The surface this antibody covers is mostly helical, with a short stretch of loop, and it mixes arginines and acidic residues with exposed aromatic and aliphatic side chains. It belongs to a bacterial transcriptional activator domain-containing protein from Paenibacillaceae.

Here is the target: MGGNAVLAAGSLQRILAIAPESETDGRELIKLHLEAGNRNEALRVYWQLEQFIRDELGVAMEEETVRLYQQMRHQG

And here is the starting antibody Fv: VH: QVQLVQSGAELKKPGASVKLSCKASGYTFTFRDLSWVKQATGQGLEWIGEIFPRVGGAYYNEKFKGRATLTADKSTSTAYMELRSLRSEDSAVYFCAREEYADQLFIWGTGTTVTVSS VL: DIQMTQSPSSLSASVGDRVTITCKASDHEIILLAWYQQKPGQAPRLLISGTSTLQTGVPSRFSGSGTGKDYTLTISSLQPEDFATYYCQQFQFGPFTFGGGTKVEIK

Backbone model:
Amino acid sequence: MGGNAVLAAGSLQRILAIAPESETDGRELIKLHLEAGNRNEALRVYWQLEQFIRDELGVAMEEETVRLYQQMRHQG
Amino acid sequence: QVQLVQSGAELKKPGASVKLSCKASGYTFTFRDLSWVKQATGQGLEWIGEIFPRVGGAYYNEKFKGRATLTADKSTSTAYMELRSLRSEDSAVYFCAREEYADQLFIWGTGTTVTVSS
Amino acid sequence: DIQMTQSPSSLSASVGDRVTITCKASDHEIILLAWYQQKPGQAPRLLISGTSTLQTGVPSRFSGSGTGKDYTLTISSLQPEDFATYYCQQFQFGPFTFGGGTKVEIK
């Protein structure tokens, strides 16, 4: 949960800027933020991904992504 | 247009159960989660829990866990809340509400009044 | 659980007054903070989401802001239709708690 997680998160943020529909990369970024104790940043990643997929693309989120979201909001 | 149509008023005795319905229309039911909210007469709003139509399951405010059961029927686009072992303090209006961007409650049903009296 | 302490519980104001209502989060900074308006016999109406985002169709006299754990709803010039009860809600970490409400009454 140290500085390497912060650097990896920065790289994934750049990837999501180019490929905002990538739920695989989005889930990885969420997990990195959660391991770093940055739950608000993890939530922001999910909300940006959801907005793009549901509103821009008009399709459902993958179940794995939805379950991760539910878990992070309801687990202390 | 998006609508949440809730079932009619209920009059119950202490110890009974009630099952309330919330029928959604105007959107793809599995694309949004739903919250249930309690408001006792002249009182504030209290979040009961939420149901996840796409993946299934529900999450509950601890105050209602064990007495409330949230379910959804995808084939009828209807969410349900069952409240068991009713007490007088359960007398309230119960709302369903659709969660919107980042889970704010934008679309609300009109509410179902439950009266528990002996 | 995150508690939202809303104040005042009620206030009396005249048309044209500036009204400020506050909510304070117990432990965490909230980024999903909503404000609702409710009139008797009606469901709540979402006014502001994400602390400061005004919803479509809500008059521009309503605004929201937050600093630290303190959040405010401001009505810059109160109108007759604004006499209602207002609630904040955090929708970030379950359970998604509401403030106790603020009843705005005509003076």

Every structure and binding effect here is a computed, presumably reasonable guess, and none has been measured. Antibody residues carry HC or LC, for heavy or light chain, and are numbered sequentially along each; unmarked residues are the target's. Each candidate is compared with the working design, the best so far.

We begin with HC Y59I/A102G and LC F96P. HC Tyr59 rests on His74, HC Ala102 on Trp47, and LC Phe96 on Arg73 and His74. Carrying these, the antibody is predicted to interact far more weakly. No reliable placement emerges, perhaps because both rings around His74 are gone.

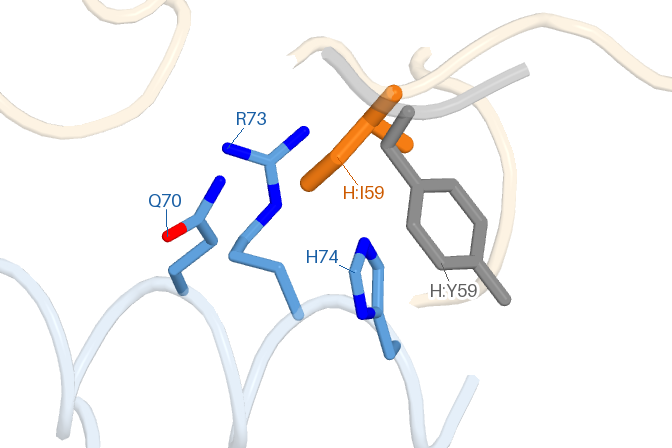
HC Y59I near Gln70, Arg73 and His74, with the old side chain gray, the new one orange and target residues blue. In every panel, a dashed line is a polar contact in that particular model; the text follows the consensus of the predictions, so the two can differ.

Next come HC Y59F and LC F93Y/G94F. HC Tyr59 touches His74, LC Phe93 lies against Arg39 and Leu43, and LC Gly94 hydrogen-bonds to Arg73, backbone to backbone. This variant is a far weaker predicted binder. Its position is unresolved; a ring may not fit where the glycine sits.

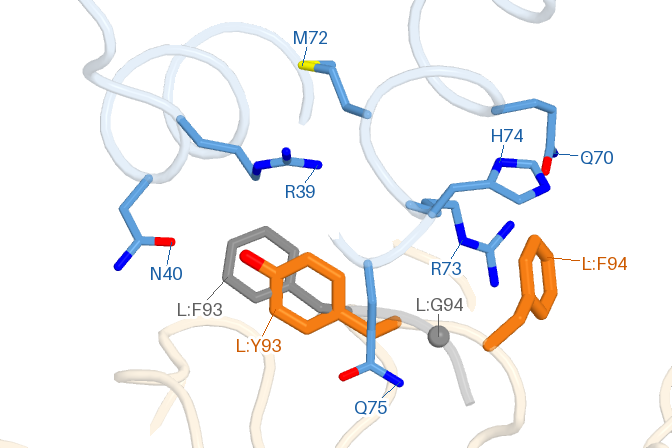
LC F93Y/G94F with Arg39, Asn40, Arg73 and His74.

Now take HC R32N/R54I and LC I31Q. HC Arg32 presses on the like-charged Arg54, HC Arg54 contacts Ala60 and the Met61 backbone, and LC Ile31 touches Asn40, Arg44 and Trp47. The computed outcome is essentially no change. HC Asn32 only grazes Arg54, HC Ile54 meets Val66, and LC Gln31 hydrogen-bonds to Arg44, so gains and losses may cancel.

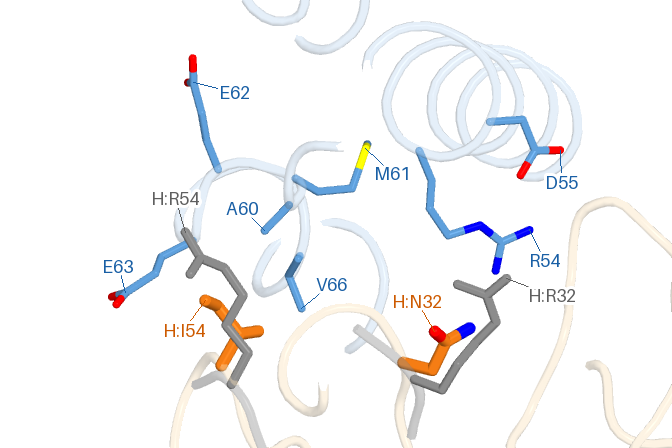
HC R32N/R54I with Arg54, Ala60, Met61 and Val66.

In HC F52Y/A102P and LC I31D, the old residues touch Gln70, Trp47 and the Asn40–Arg44–Trp47 patch, respectively. The modelled interaction is stronger, and this becomes the working design. HC Tyr52 keeps Gln70, while HC Pro102 makes no lasting contact. LC Asp31 forms a salt bridge with Arg44, and HC Glu50 and HC Glu99 pair with Arg73. Matching acids to arginines plausibly helps, though no substitution is isolated.

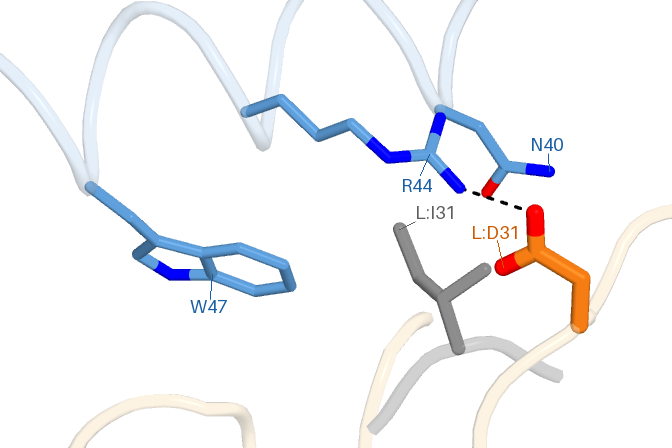
LC I31D with Asn40, Arg44 and Trp47.

Consider HC D33I and LC D31P/G94Y. HC Asp33 skirts Tyr69, Gln70 and Arg73, LC Asp31 pairs with Arg44, and LC Gly94 holds the Arg73 backbone. Predicted binding declines sharply. The complex is uncertain, but removing acids near arginines and enlarging the glycine could both hurt.

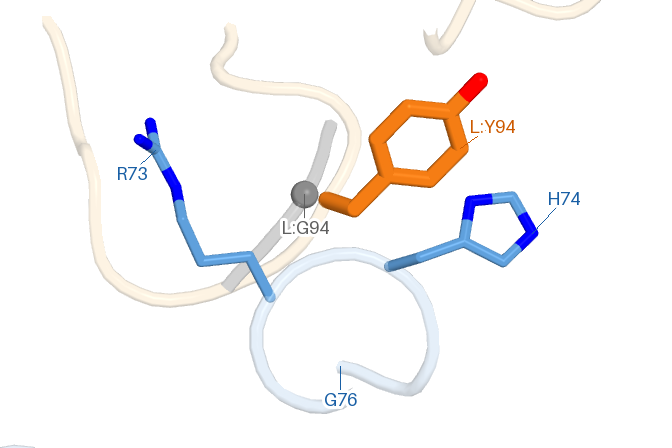
LC G94Y with Arg73, His74 and Gly76.

With LC I30L/F91Y/G94N, we replace light touches on Asn40 and Arg73, and that same backbone-bonded glycine. The interaction is expected to be weaker. LC Leu30 has no steady partner, LC Tyr91 bonds to Arg73 through its backbone, and LC Asn94 keeps the glycine's bond while adding one to His74. HC Tyr52 loses Gln70, but the contacts do not clearly explain the decline.

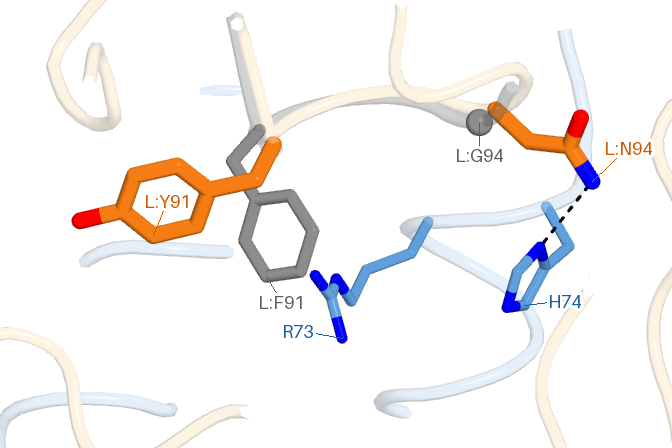
LC F91Y/G94N with Arg73 and His74.

HC Y59W with LC I30L changes the ring on Gln70 and His74, and the residue brushing Asn40. This variant is a weaker predicted binder. HC Trp59 keeps both partners and LC Leu30 again finds none, leaving the cause unclear.

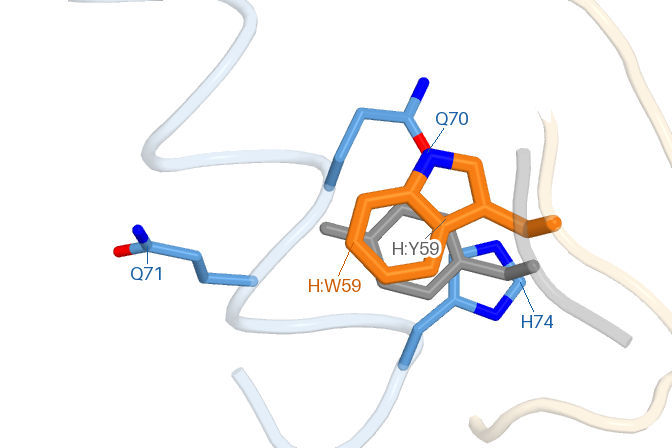
HC Y59W with Gln70, Gln71 and His74.

We turn to HC F31Y/Y101K and LC G94L. HC Phe31 covers Gly58, Val59 and Ala60, HC Tyr101 lies on Trp47, and LC Gly94 bonds to Arg73. The computed outcome is a steep decline. No dependable structure results; crowding at the glycine and a lysine facing an arginine-rich surface are both suspects.

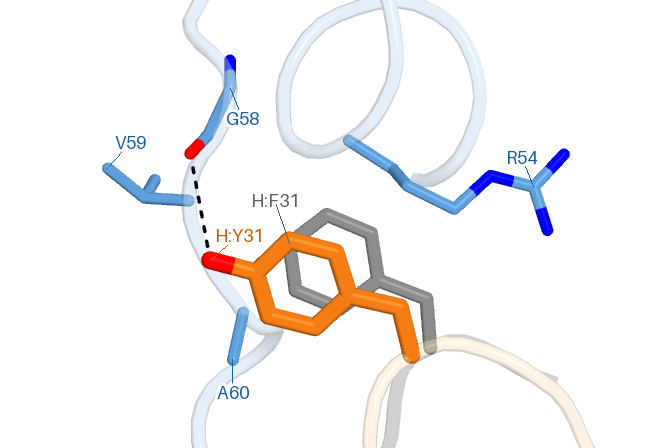
HC F31Y with Arg54, Gly58, Val59 and Ala60.

HC F31R and LC F93L/F96Y alter the phenylalanines on Gly58–Ala60, on Arg39, Asn40 and Leu43, and on Arg73 and His74, respectively. The predicted interaction is far weaker. The antibody has no clear placement, possibly reflecting disturbed packing or added positive charge near Arg54.

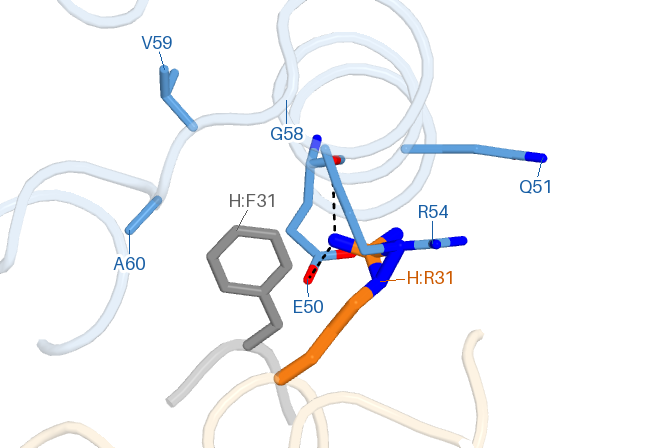
HC F31R with Glu50, Arg54, Val59 and Ala60.

Next are HC V55I and LC E29N/F93G. HC Val55 touches Glu63 and Val66, LC Glu29 pairs with Arg39 and bonds to Asn40, and LC Phe93 covers Arg39, Asn40 and Leu43. This variant is modelled as a weaker binder. HC Ile55 contacts Glu63 and Arg67, but LC Asn29 disengages, LC Gly93 hardly touches anything, and LC Gly94 loses its backbone bond. The light chain losses probably dominate.

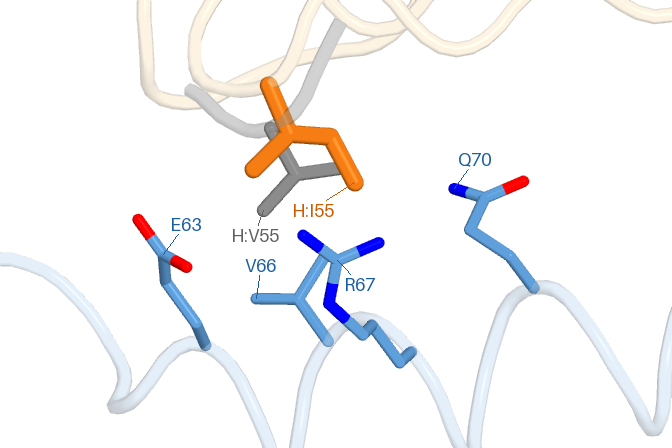
HC V55I with Glu63, Val66, Arg67 and Gln70.

HC Y101L and LC E29D/D31S replace a ring on Trp47 and the acids paired with Arg39 and Arg44. Predicted binding is about unchanged. HC Leu101 packs against Trp47 and Glu50, LC Asp29 disengages, and LC Ser31 hydrogen-bonds to Asn40. New bonds, including one from HC Asp33 to Gln70, may offset the lost salt bridges.

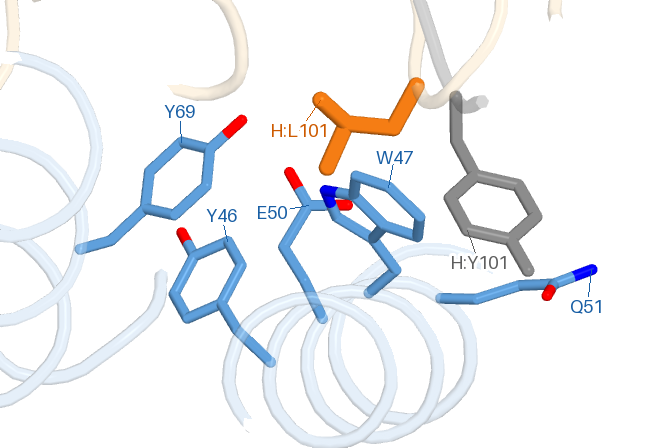
HC Y101L with Tyr46, Trp47, Glu50 and Tyr69.

HC V55I and LC E29D/F93G revisit the valine on Glu63 and Val66, and the glutamate and phenylalanine on Arg39. The computed interaction is weaker. HC Ile55 adds Arg67, but LC Asp29 has no stable contact and LC Gly93 leaves Leu43. Restoring the charge is evidently not enough, perhaps because aspartate is too short or the ring is missing.

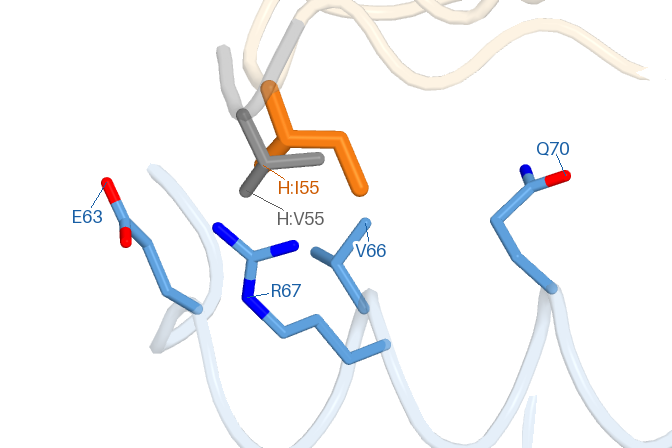
HC V55I with Glu63, Val66 and Arg67.

Now take HC D103W and LC F93Y, where the aspartate grazes Trp47 and the phenylalanine covers Arg39, Asn40 and Leu43. This variant is a weaker predicted binder. HC Trp103 reaches Trp47 and Arg73, yet LC Tyr93 retains only Arg39. Losing the hydrophobic contact with Leu43 may outweigh the gain.

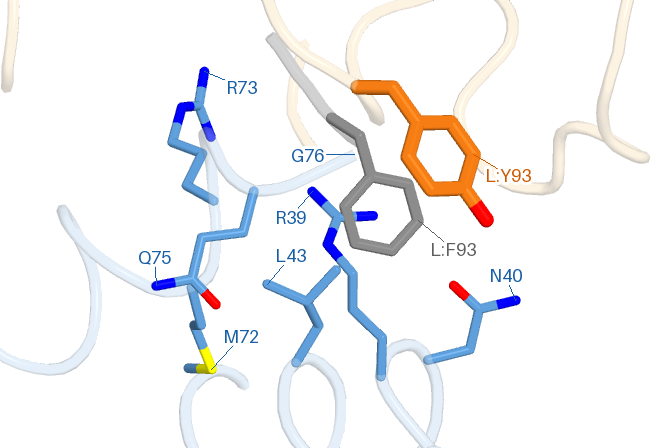
LC F93Y with Arg39, Asn40 and Leu43.

HC F31I/Y101K and LC L32A change the ring on Gly58–Ala60, plus a tyrosine and a leucine that both rest on Trp47. Modelled binding falls steeply. No trustworthy pose appears, plausibly because Trp47 loses its hydrophobic cover.

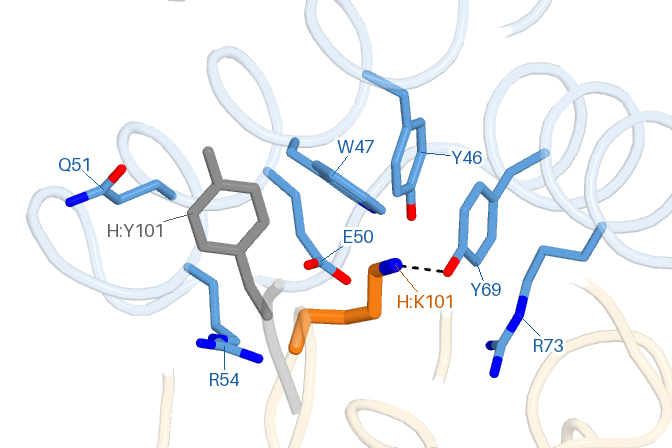
HC Y101K with Trp47, Glu50, Arg54 and Arg73.

In HC Y52N/Y59V and LC D31S, both tyrosines touch Gln70, HC Tyr59 also meets His74, and the aspartate pairs with Arg44. The interaction is expected to be far weaker. HC Asn52 contacts Val66, HC Val59 keeps only His74, and LC Ser31 brushes Asn40. Since that serine was tolerated in another combination, the missing rings are the likelier cause.

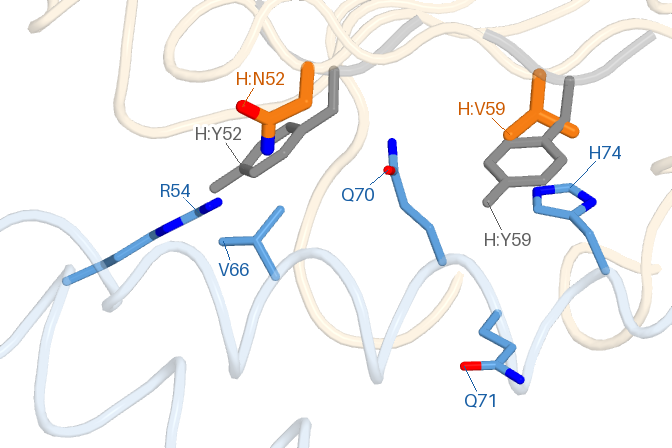
HC Y52N/Y59V with Val66, Gln70 and His74.

HC F31E/V55I replaces the ring on Gly58–Ala60 and the valine on Glu63 and Val66. This variant is a stronger predicted binder and becomes the working design. HC Glu31 only skims the target, HC Ile55 extends to Arg67, and HC Asp33 bonds to Gln70. Broader packing and negative charge near Arg54 could each contribute.

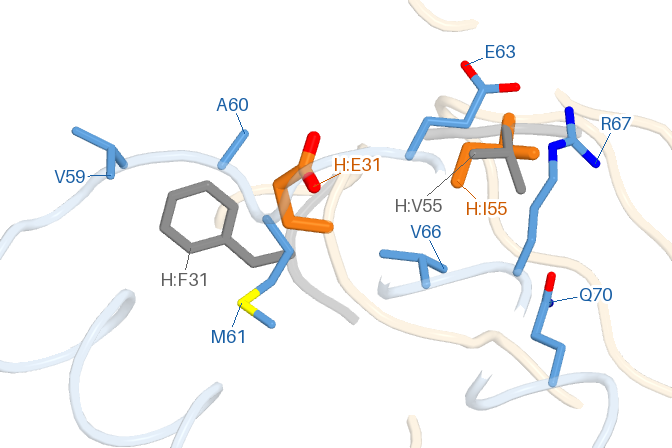
HC F31E/V55I with Ala60, Glu63, Val66 and Arg67.

Then come HC R32Y/D103P and LC F91D. HC Arg32 pairs with Glu50 but crowds Arg54, HC Asp103 has no steady contact, and LC Phe91 bonds to Arg73 through its backbone. Computed binding improves, and all three substitutions are kept. HC Tyr32 packs against Arg54 and hydrogen-bonds to Asp55, HC Pro103 rests on Trp47, and LC Asp91 adds a salt bridge to Arg73. Relieved repulsion, better packing and charge pairing may all help.

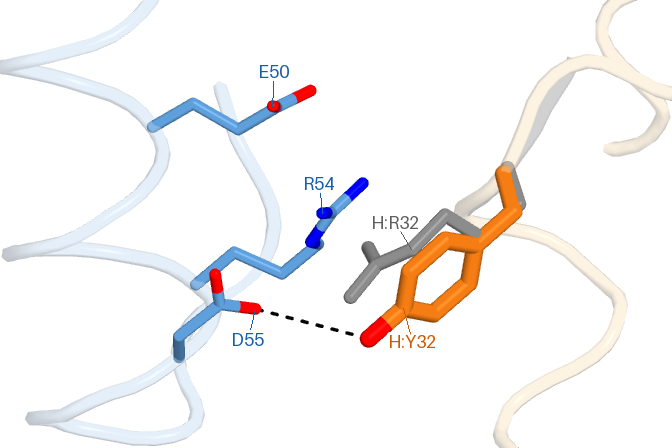
HC R32Y with Glu50, Arg54 and Asp55.

Consider HC E31F and LC L32T/F93G. The glutamate contacts Arg54 and Ala60, the leucine Trp47, and the phenylalanine Arg39 and Leu43. The predicted interaction is far weaker. HC Phe31 regains Gly58 and Val59, but both new light chain residues disengage, the antibody shifts, and HC Asp33 loses Gln70 and Arg73. Lost light chain packing probably contributes.

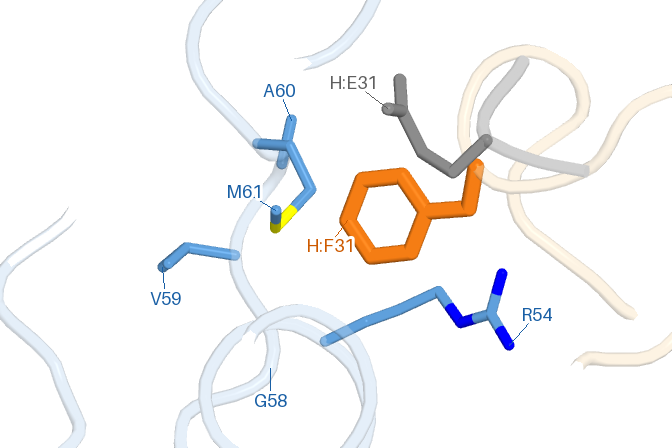
HC E31F with Arg54, Gly58, Val59 and Ala60.

The best design overall therefore carries HC F31E/R32Y/F52Y/V55I/A102P/D103P and LC I31D/F91D. It is predicted to bind far better than the start, with moderate confidence in the interface.

Its sequence is: VH: QVQLVQSGAELKKPGASVKLSCKASGYTFTEYDLSWVKQATGQGLEWIGEIYPRIGGAYYNEKFKGRATLTADKSTSTAYMELRSLRSEDSAVYFCAREEYPPQLFIWGTGTTVTVSS VL: DIQMTQSPSSLSASVGDRVTITCKASDHEIDLLAWYQQKPGQAPRLLISGTSTLQTGVPSRFSGSGTGKDYTLTISSLQPEDFATYYCQQDQFGPFTFGGGTKVEIK

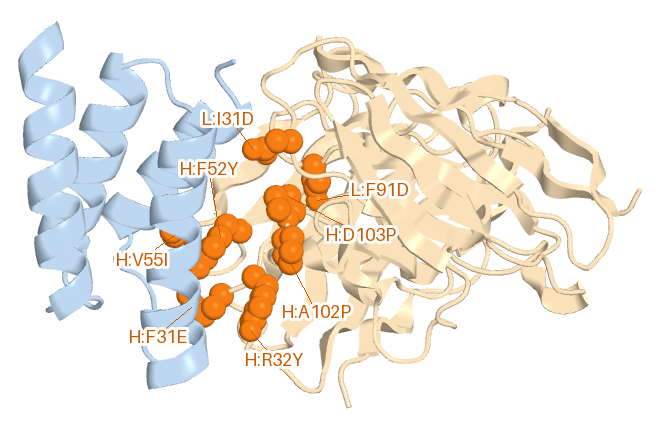
The whole final complex, with the target pale blue, the antibody pale orange and side chains that differ from the start as orange spheres.

So what does this target want? The predictions favor acids facing its arginines: HC Asp33, HC Glu50, HC Glu99 and LC Asp91 around Arg73, LC Glu29 at Arg39, and LC Asp31 at Arg44, although the last two seem negotiable. Beside Arg54, they favor HC Glu31 and a neutral, hydrogen-bonding HC Tyr32.

They also favor hydrophobic cover: LC Leu32, HC Pro103 and tyrosine or leucine at HC 101 on Trp47, LC Phe93 on Leu43, and HC Tyr52 and HC Ile55 on Val66. Around His74, they prefer HC Tyr59 and LC Phe96, with LC Gly94 holding the Arg73 backbone.

What they disfavor, always judging from combined substitutions, is bulk at LC 94, replacing HC Tyr59 or LC Phe93, stripping the cover from Trp47, and adding positive charge at HC 31 or HC 101.